The site on the DUF4440 domain-containing protein from Zhenhengia yiwuensis posed a mixed chemical problem: aliphatic and aromatic side chains lay among polar loops and charges of both signs, and a 65-residue minibinder had to accommodate them all. Every structure and binding change described here was computed, not measured.

Target: MEVEELILTLEERLLNPEVRCSKQQLEELLDGEFVEFCSSGNIYIYDKDKVIDTQINLEVHNWRILDFKIKWISKECILATYMLVKYSMETKKYSLRSSIWRKQDLKWKMIFHQGTKINE

Starting binder: GEEEEEEKEEIRRELERLFAFVIIRLREEDLERAFKILRSAEKSKSLSALKKLLRMMEEIEDKYD

Predicted starting complex, target first:
């Protein structure tokens, strides 16, 4: 599997509600130093010990990653950029997303994410 | 009608999707609000009530997206 396809698969896993509600699955995908600049202007600092497992029975289909690209920053560090489309009933919401993935112990984990809303 | 019941179920699914996307970032007050929204949606039989709950959850998701 090419690295771009691998990183895209990992990004898509993070859109899966089951993954988002699982402490273990998030630990597989998020670096212990993960920080997010939320599109709202808030800063989230990941603390794995505060993540609570929550039961969710939902298949993922609504949100789409478009224009996915990677750029190698170093041999073990990738910048991923894409557009996220969130479908909400009769509307679509678009945002630009960037993530930094760092390879550690043969595993890629997200260390940074930022969303920027596209205002229309 | 059968169409209305499908719309209600889609709203319930969308509420869970929005919640899951932001759950780990929610501060305590908004986490409690989000759980109350989900519980209310499970009990609601009204399309208009479900639409109000959806708007409330959308506001929370937007704050933490």
């Amino acid at each position: 599997m090419e690295v771009e396809e691998l990183i895209l698969t990992l990004e898509e896993r993070l859109l899966n509600p089951e993954v988002r509600c699982s402490k273990q699955q998030l630990e597989e995908l998020l670096d212990g130093e993960f920080v997010e600049f939320c599109s709202s202007g808030n800063i989230y600092i990941y603390d794995k010990d505060k993540v609570i497992d929550t039961q969710i029975n939902l298949e993922v289909h609504n949100w789409r990653i478009l224009d996915f690209k990677i750029k190698w920053i170093s041999k073990e560090c990738i910048l991923a950029t894409y557009m996220l489309v969130k479908y909400s009933m009769e509307t679509k919401k678009y945002s630009l997303r960037s993530s930094i993935w760092r390879k550690q112990d043969l595993k890629w984990k997200m260390i940074f994410h930022q969303g920027t809303k596209i205002n229309e | 009608g059968e169409e209305e019941e499908e719309e209600k179920e889609e709203i319930r699914r969308e509420l869970e999707r929005l919640f899951a996307f932001v759950i780990i970032r929610l501060r305590e007050e908004d986490l409690e609000r989000a759980f109350k929204i989900l519980r209310s949606a499970e009990k609601s039989k009204s399309l208009s009530a479900l639409k109000k709950l959806l708007r409330m959850m959308e506001e929370i998701e937007d704050k933490y997206d």

The first design introduced I23K in binder helix 1, where the isoleucine had rested against target T54. The I23K variant showed better predicted binding and became the running best. The lysine packed on target C21 and hydrogen-bonded to T54, suggesting that this spot suited a long carbon chain with a polar tip.

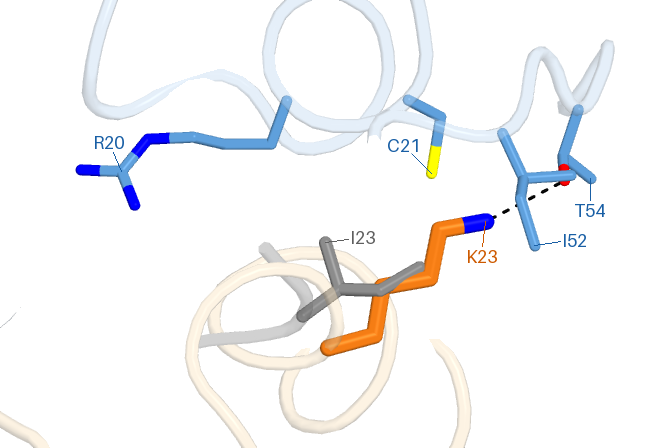
I23K beside target R20, C21, I52 and T54, with the old side chain gray, the new one orange and target residues blue. Here and below, any dashes link polar atoms that lie close in one sampled model; the text counts only contacts that most of the models share.

L54R, in helix 3, replaced a leucine that touched target M89. Binding-wise, the variant was predicted to be impaired, and it was dropped. The arginine still touched M89 and added a salt bridge to target E90, so the contacts did not explain the decline.

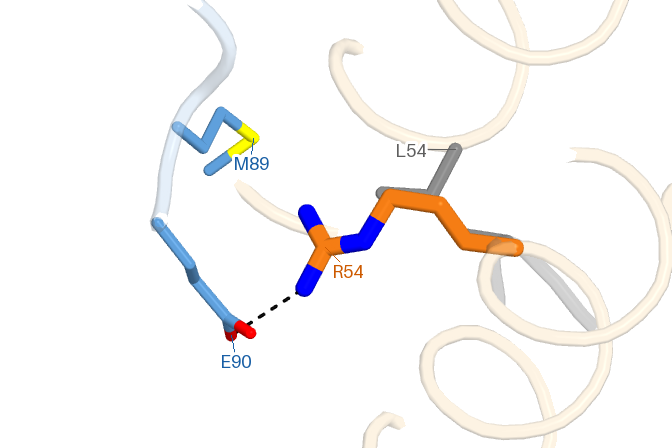
L54R with target M89 and E90.

D65P changed the binder's C-terminal aspartate, which formed backbone hydrogen bonds with target S39 and salt bridges with target K86 and R97. When D65P was introduced into the running best, modelled binding weakened. Proline lay against target S39 and K117 but made none of those polar links, probably because it has neither an acidic side chain nor a backbone NH.

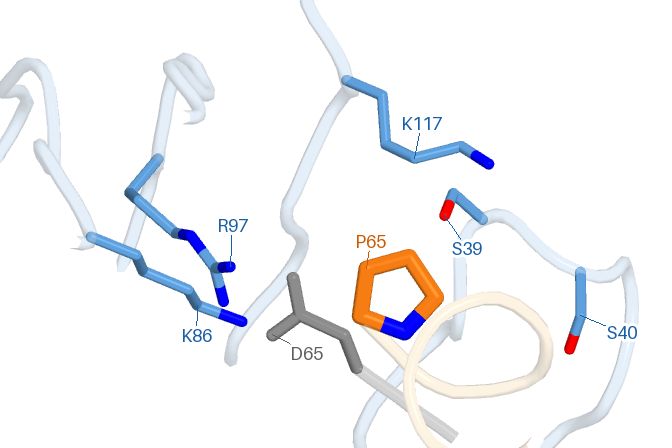
D65P among target S39, S40, K86, R97 and K117.

R27E/Y64E altered a loop arginine that grazed target N42 and a helix 3 tyrosine that grazed target C38 and S40. Following these edits, the target was expected to be bound less well than by the running best. E27 made no lasting contact, E64 remained peripheral, and binder K23 lost its hydrogen bond to target T54. Neither edit could be blamed individually.

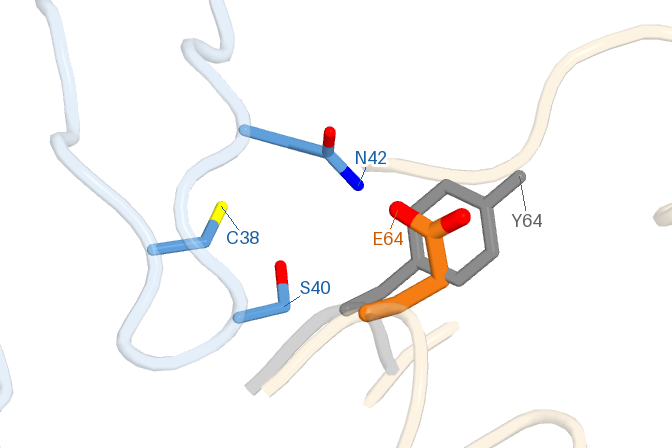
Y64E near target C38, S40 and N42.

R27A/Y64I put nonpolar residues at the same two lightly engaged positions. On the prediction, I'd call this pair a loser for binding the target. A27 had no steady partner, and I64 only brushed target C38 and S40. Binder F21 lost its backbone hydrogen bond to target R20, and binder I24 its packing on target Y44, so the cost may have been indirect.

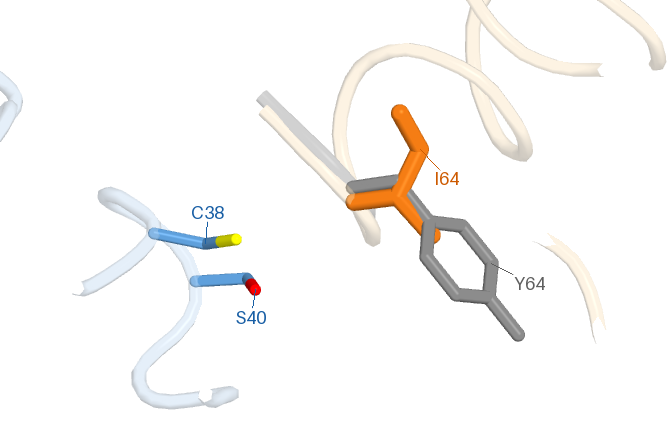
Y64I near target C38 and S40.

R27Q/E61L changed that arginine again, along with a helix 3 glutamate salt-bridged to target K86. Following R27Q/E61L, computed binding was reduced. Q27 had no stable contact, while L61 traded the salt bridge for packing on target W63. The lost charge pair was a plausible cause, although this design and the previous two, all discarded, also shared the removal of R27.

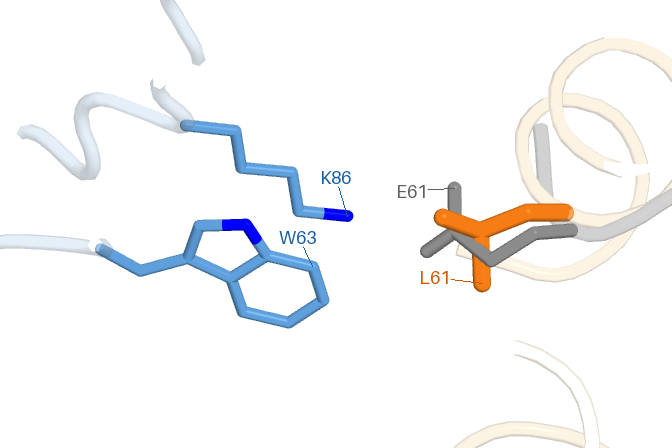
E61L with target W63 and K86.

E14L/R25K edited helix 1, where E14 barely reached target H61, and R25 packed on target Y44 and paired with target E36, close to the like charge of target R20. The variant showed far better predicted binding and became the running best, retaining I23K. L14 packed on target S88. K25 kept the arginine's interactions, still near R20, and added packing on E36. Binder R17 gained contact with target W63, and K23 a hydrogen bond to the backbone of target I52. The helix appeared to sit more snugly, but neither edit was tested alone.

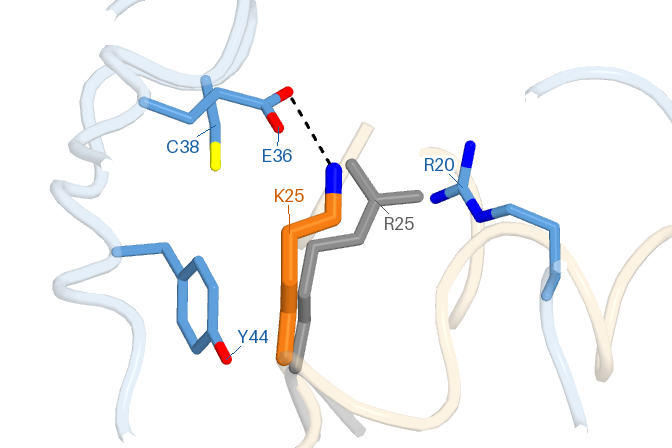
R25K with target R20, E36, C38 and Y44.

E9H replaced a helix 1 glutamate with no steady target contact. Binding-wise, the E9H variant was modelled as impaired. The histidine made no contact either. Binder R13 exchanged packing on target L58 for a salt bridge to target E59, and binder R17 left target W63, hinting at an indirect effect on neighbouring packing.

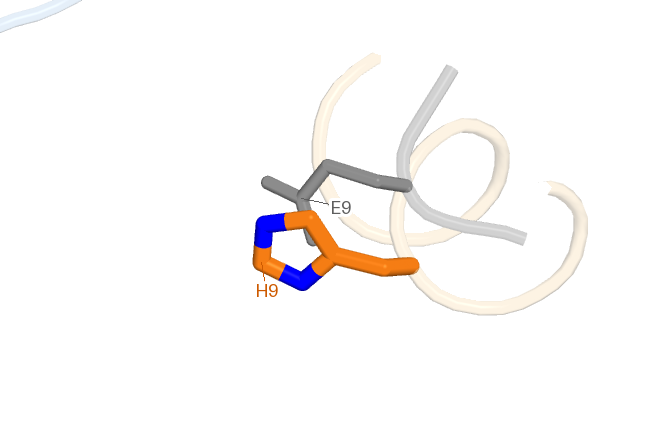
E9H, with no target residue close enough to be drawn.

A20G/D62E changed a helix 1 alanine that sat against target P17 and a helix 3 aspartate paired with target K117. When the pair was introduced into the running best, predicted binding weakened. E62 kept K117 and also reached target K93, while G20 only skimmed its surroundings. Losing the alanine's methyl group and helix preference may have outweighed the extra salt bridge, though the edits were not separated.

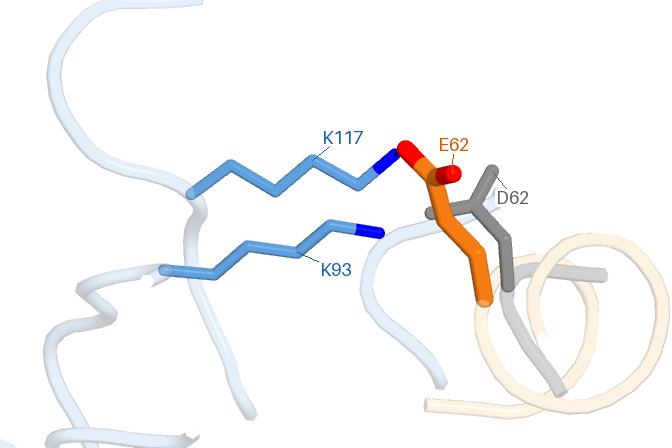
D62E with target K93 and K117.

R13Q/D65T replaced a helix 1 arginine lying on target L58 and the terminal aspartate bridging target K86 and R97. Following these edits, the target was expected to be bound far less well than by the running best. Q13 hardly touched L58. T65 hydrogen-bonded to K86 and R97, but its neutral side chain could not form the salt bridges, a likely source of the loss.

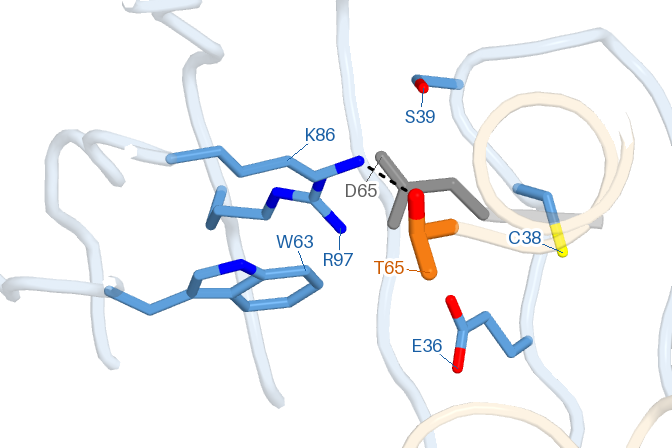
D65T among target E36, C38, S39, W63, K86 and R97.

F19N/A20K edited adjacent helix 1 residues: F19 lightly touched target T54, and A20 packed on target P17. Going by the prediction, I'd call this pair a heavy loser for binding. The variant could not be placed reliably on the target, so no new contacts could be read. A lysine may have been too large for the alanine's space, or losing the phenylalanine may have unsettled the binder's fold.

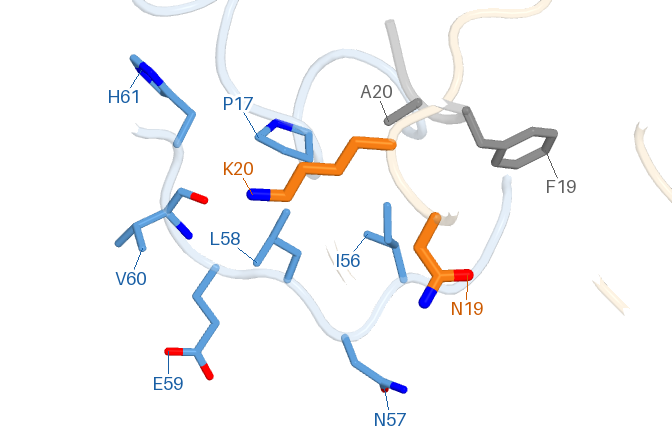
F19N/A20K laid onto the earlier design's pose, near target P17, I56, L58 and H61.

R13Q/S46D revisited the arginine on target L58, together with a loop serine that had no steady target partner. Following R13Q/S46D, computed binding was essentially unaltered, and the running best was kept. Q13 packed on L58 and hydrogen-bonded to the backbone of target N57 and E59, while D46 made no lasting contact. Position 13 apparently did not require a positive charge.

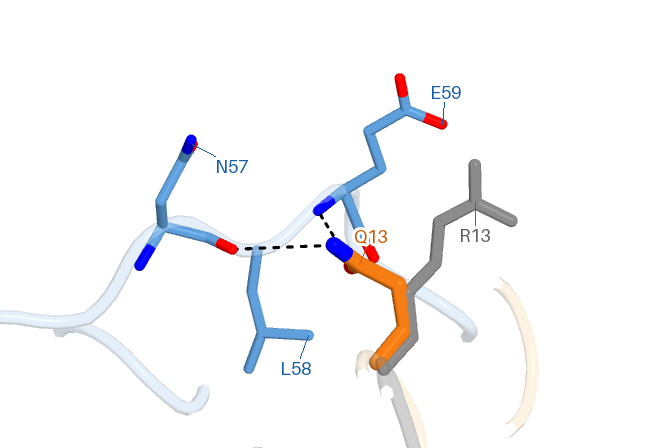
R13Q with target N57, L58 and E59.

E16T/R17Y changed two helix 1 residues, E16 resting on target I56 and R17 on target P17, L58 and W63. The variant showed poorer predicted binding. T16 still touched I56, and Y17 kept all three partners and added target H61. The contacts offered no explanation, although threonine's low helix propensity could have contributed.

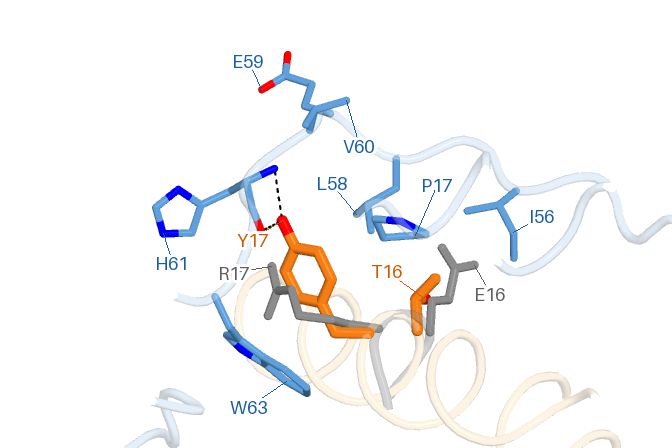
E16T/R17Y with target P17, I56, L58, H61 and W63.

D65T was then made alone, at the aspartate that held target S39, K86 and R97. Binding-wise, the variant was predicted to be severely impaired. Threonine hydrogen-bonded to K86 and R97 but lost both salt bridges and the bonds to S39, and binder R13, L14 and R17 each lost a packing contact. This edit was therefore enough to account for the earlier R13Q/D65T result.

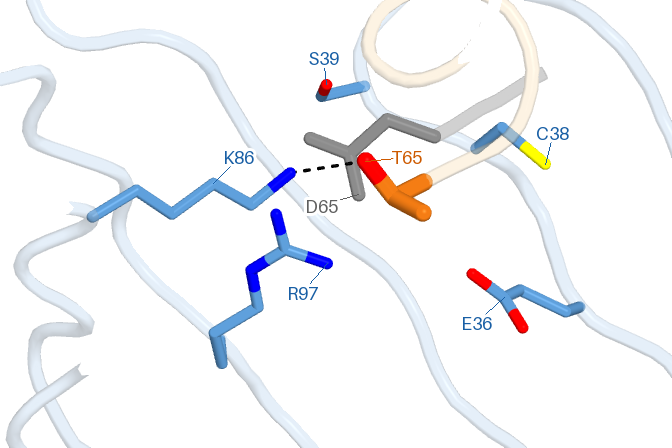
D65T with target E36, C38, S39, K86 and R97.

E61G removed the helix 3 side chain paired with target K86. When it was introduced into the running best, modelled binding weakened. Glycine made no steady contact, and binder D62 switched from target K117 to K93. Glycine may have loosened the helix, but the loss of the K86 salt bridge fitted both this design and the one containing E61L.

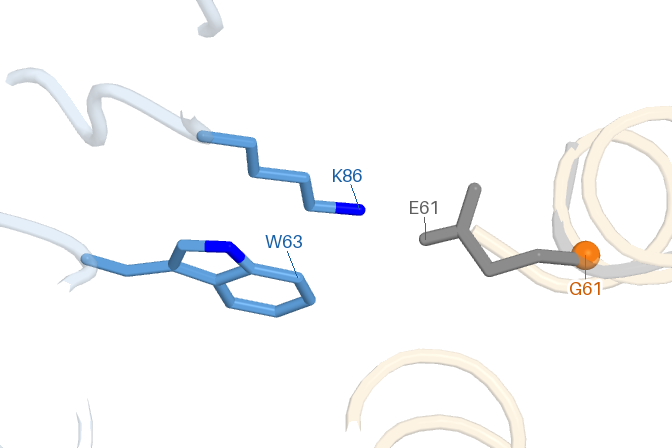
E61G near target W63 and K86.

D65Q put a neutral amide in place of the aspartate linked to target S39, K86 and R97. Following D65Q, the target was expected to be bound far less well than by the running best. Glutamine preserved the backbone bonds to S39 and hydrogen-bonded to K86, yet formed neither salt bridge. Since proline and threonine had also lost them, side-chain charge was probably what mattered here.

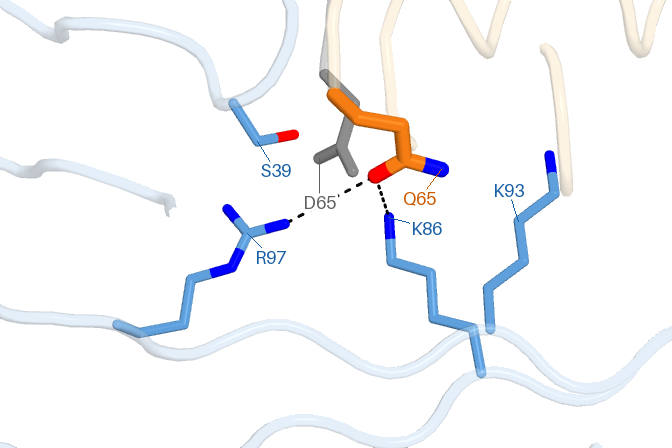
D65Q with target S39, K86, K93 and R97.

The best design overall carried E14L/I23K/R25K. It had a confidently modelled interface and was predicted to bind far better than the starting binder.

Final binder: GEEEEEEKEEIRRLLERLFAFVKIKLREEDLERAFKILRSAEKSKSLSALKKLLRMMEEIEDKYD

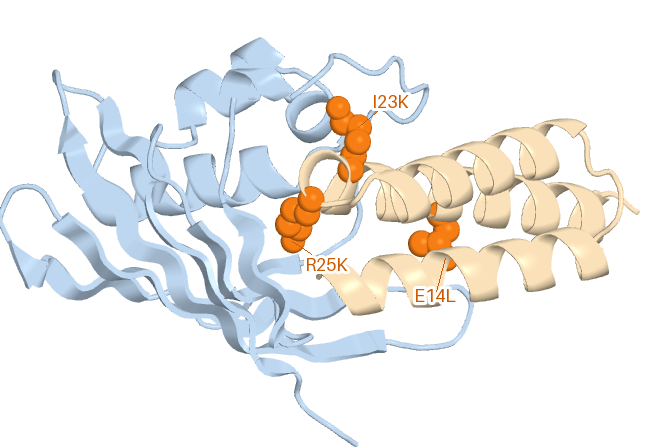
The final complex, with the target pale blue, the binder pale orange and the side chains that differ from the start as orange spheres.

The predictions favored a binder that combined close packing along helix 1 with an acidic C-terminal end. The clearest preference was for aspartate at binder position 65, facing target K86 and R97, supported by glutamate at 61 for K86. An acid at 62 paired with target K117. On helix 1, the favored residues were lysine at 23, reaching target C21, I52 and T54, and, as a pair, leucine at 14 against target S88 and lysine at 25 against target E36 and Y44. Binder F21 and I24, never edited, supplied hydrophobic packing on target L15, W63, L26, Y44 and V51. A small alanine at 20 appeared to suit target P17, and binder R17 lay across target P17, L58 and W63.

The predictions argued against neutral side chains at binder 61 or 65 and, less firmly because those edits came in pairs, against replacing A20 or R27. They also cautioned against assuming that an extra salt bridge would help, or that a residue without target contacts was free to change.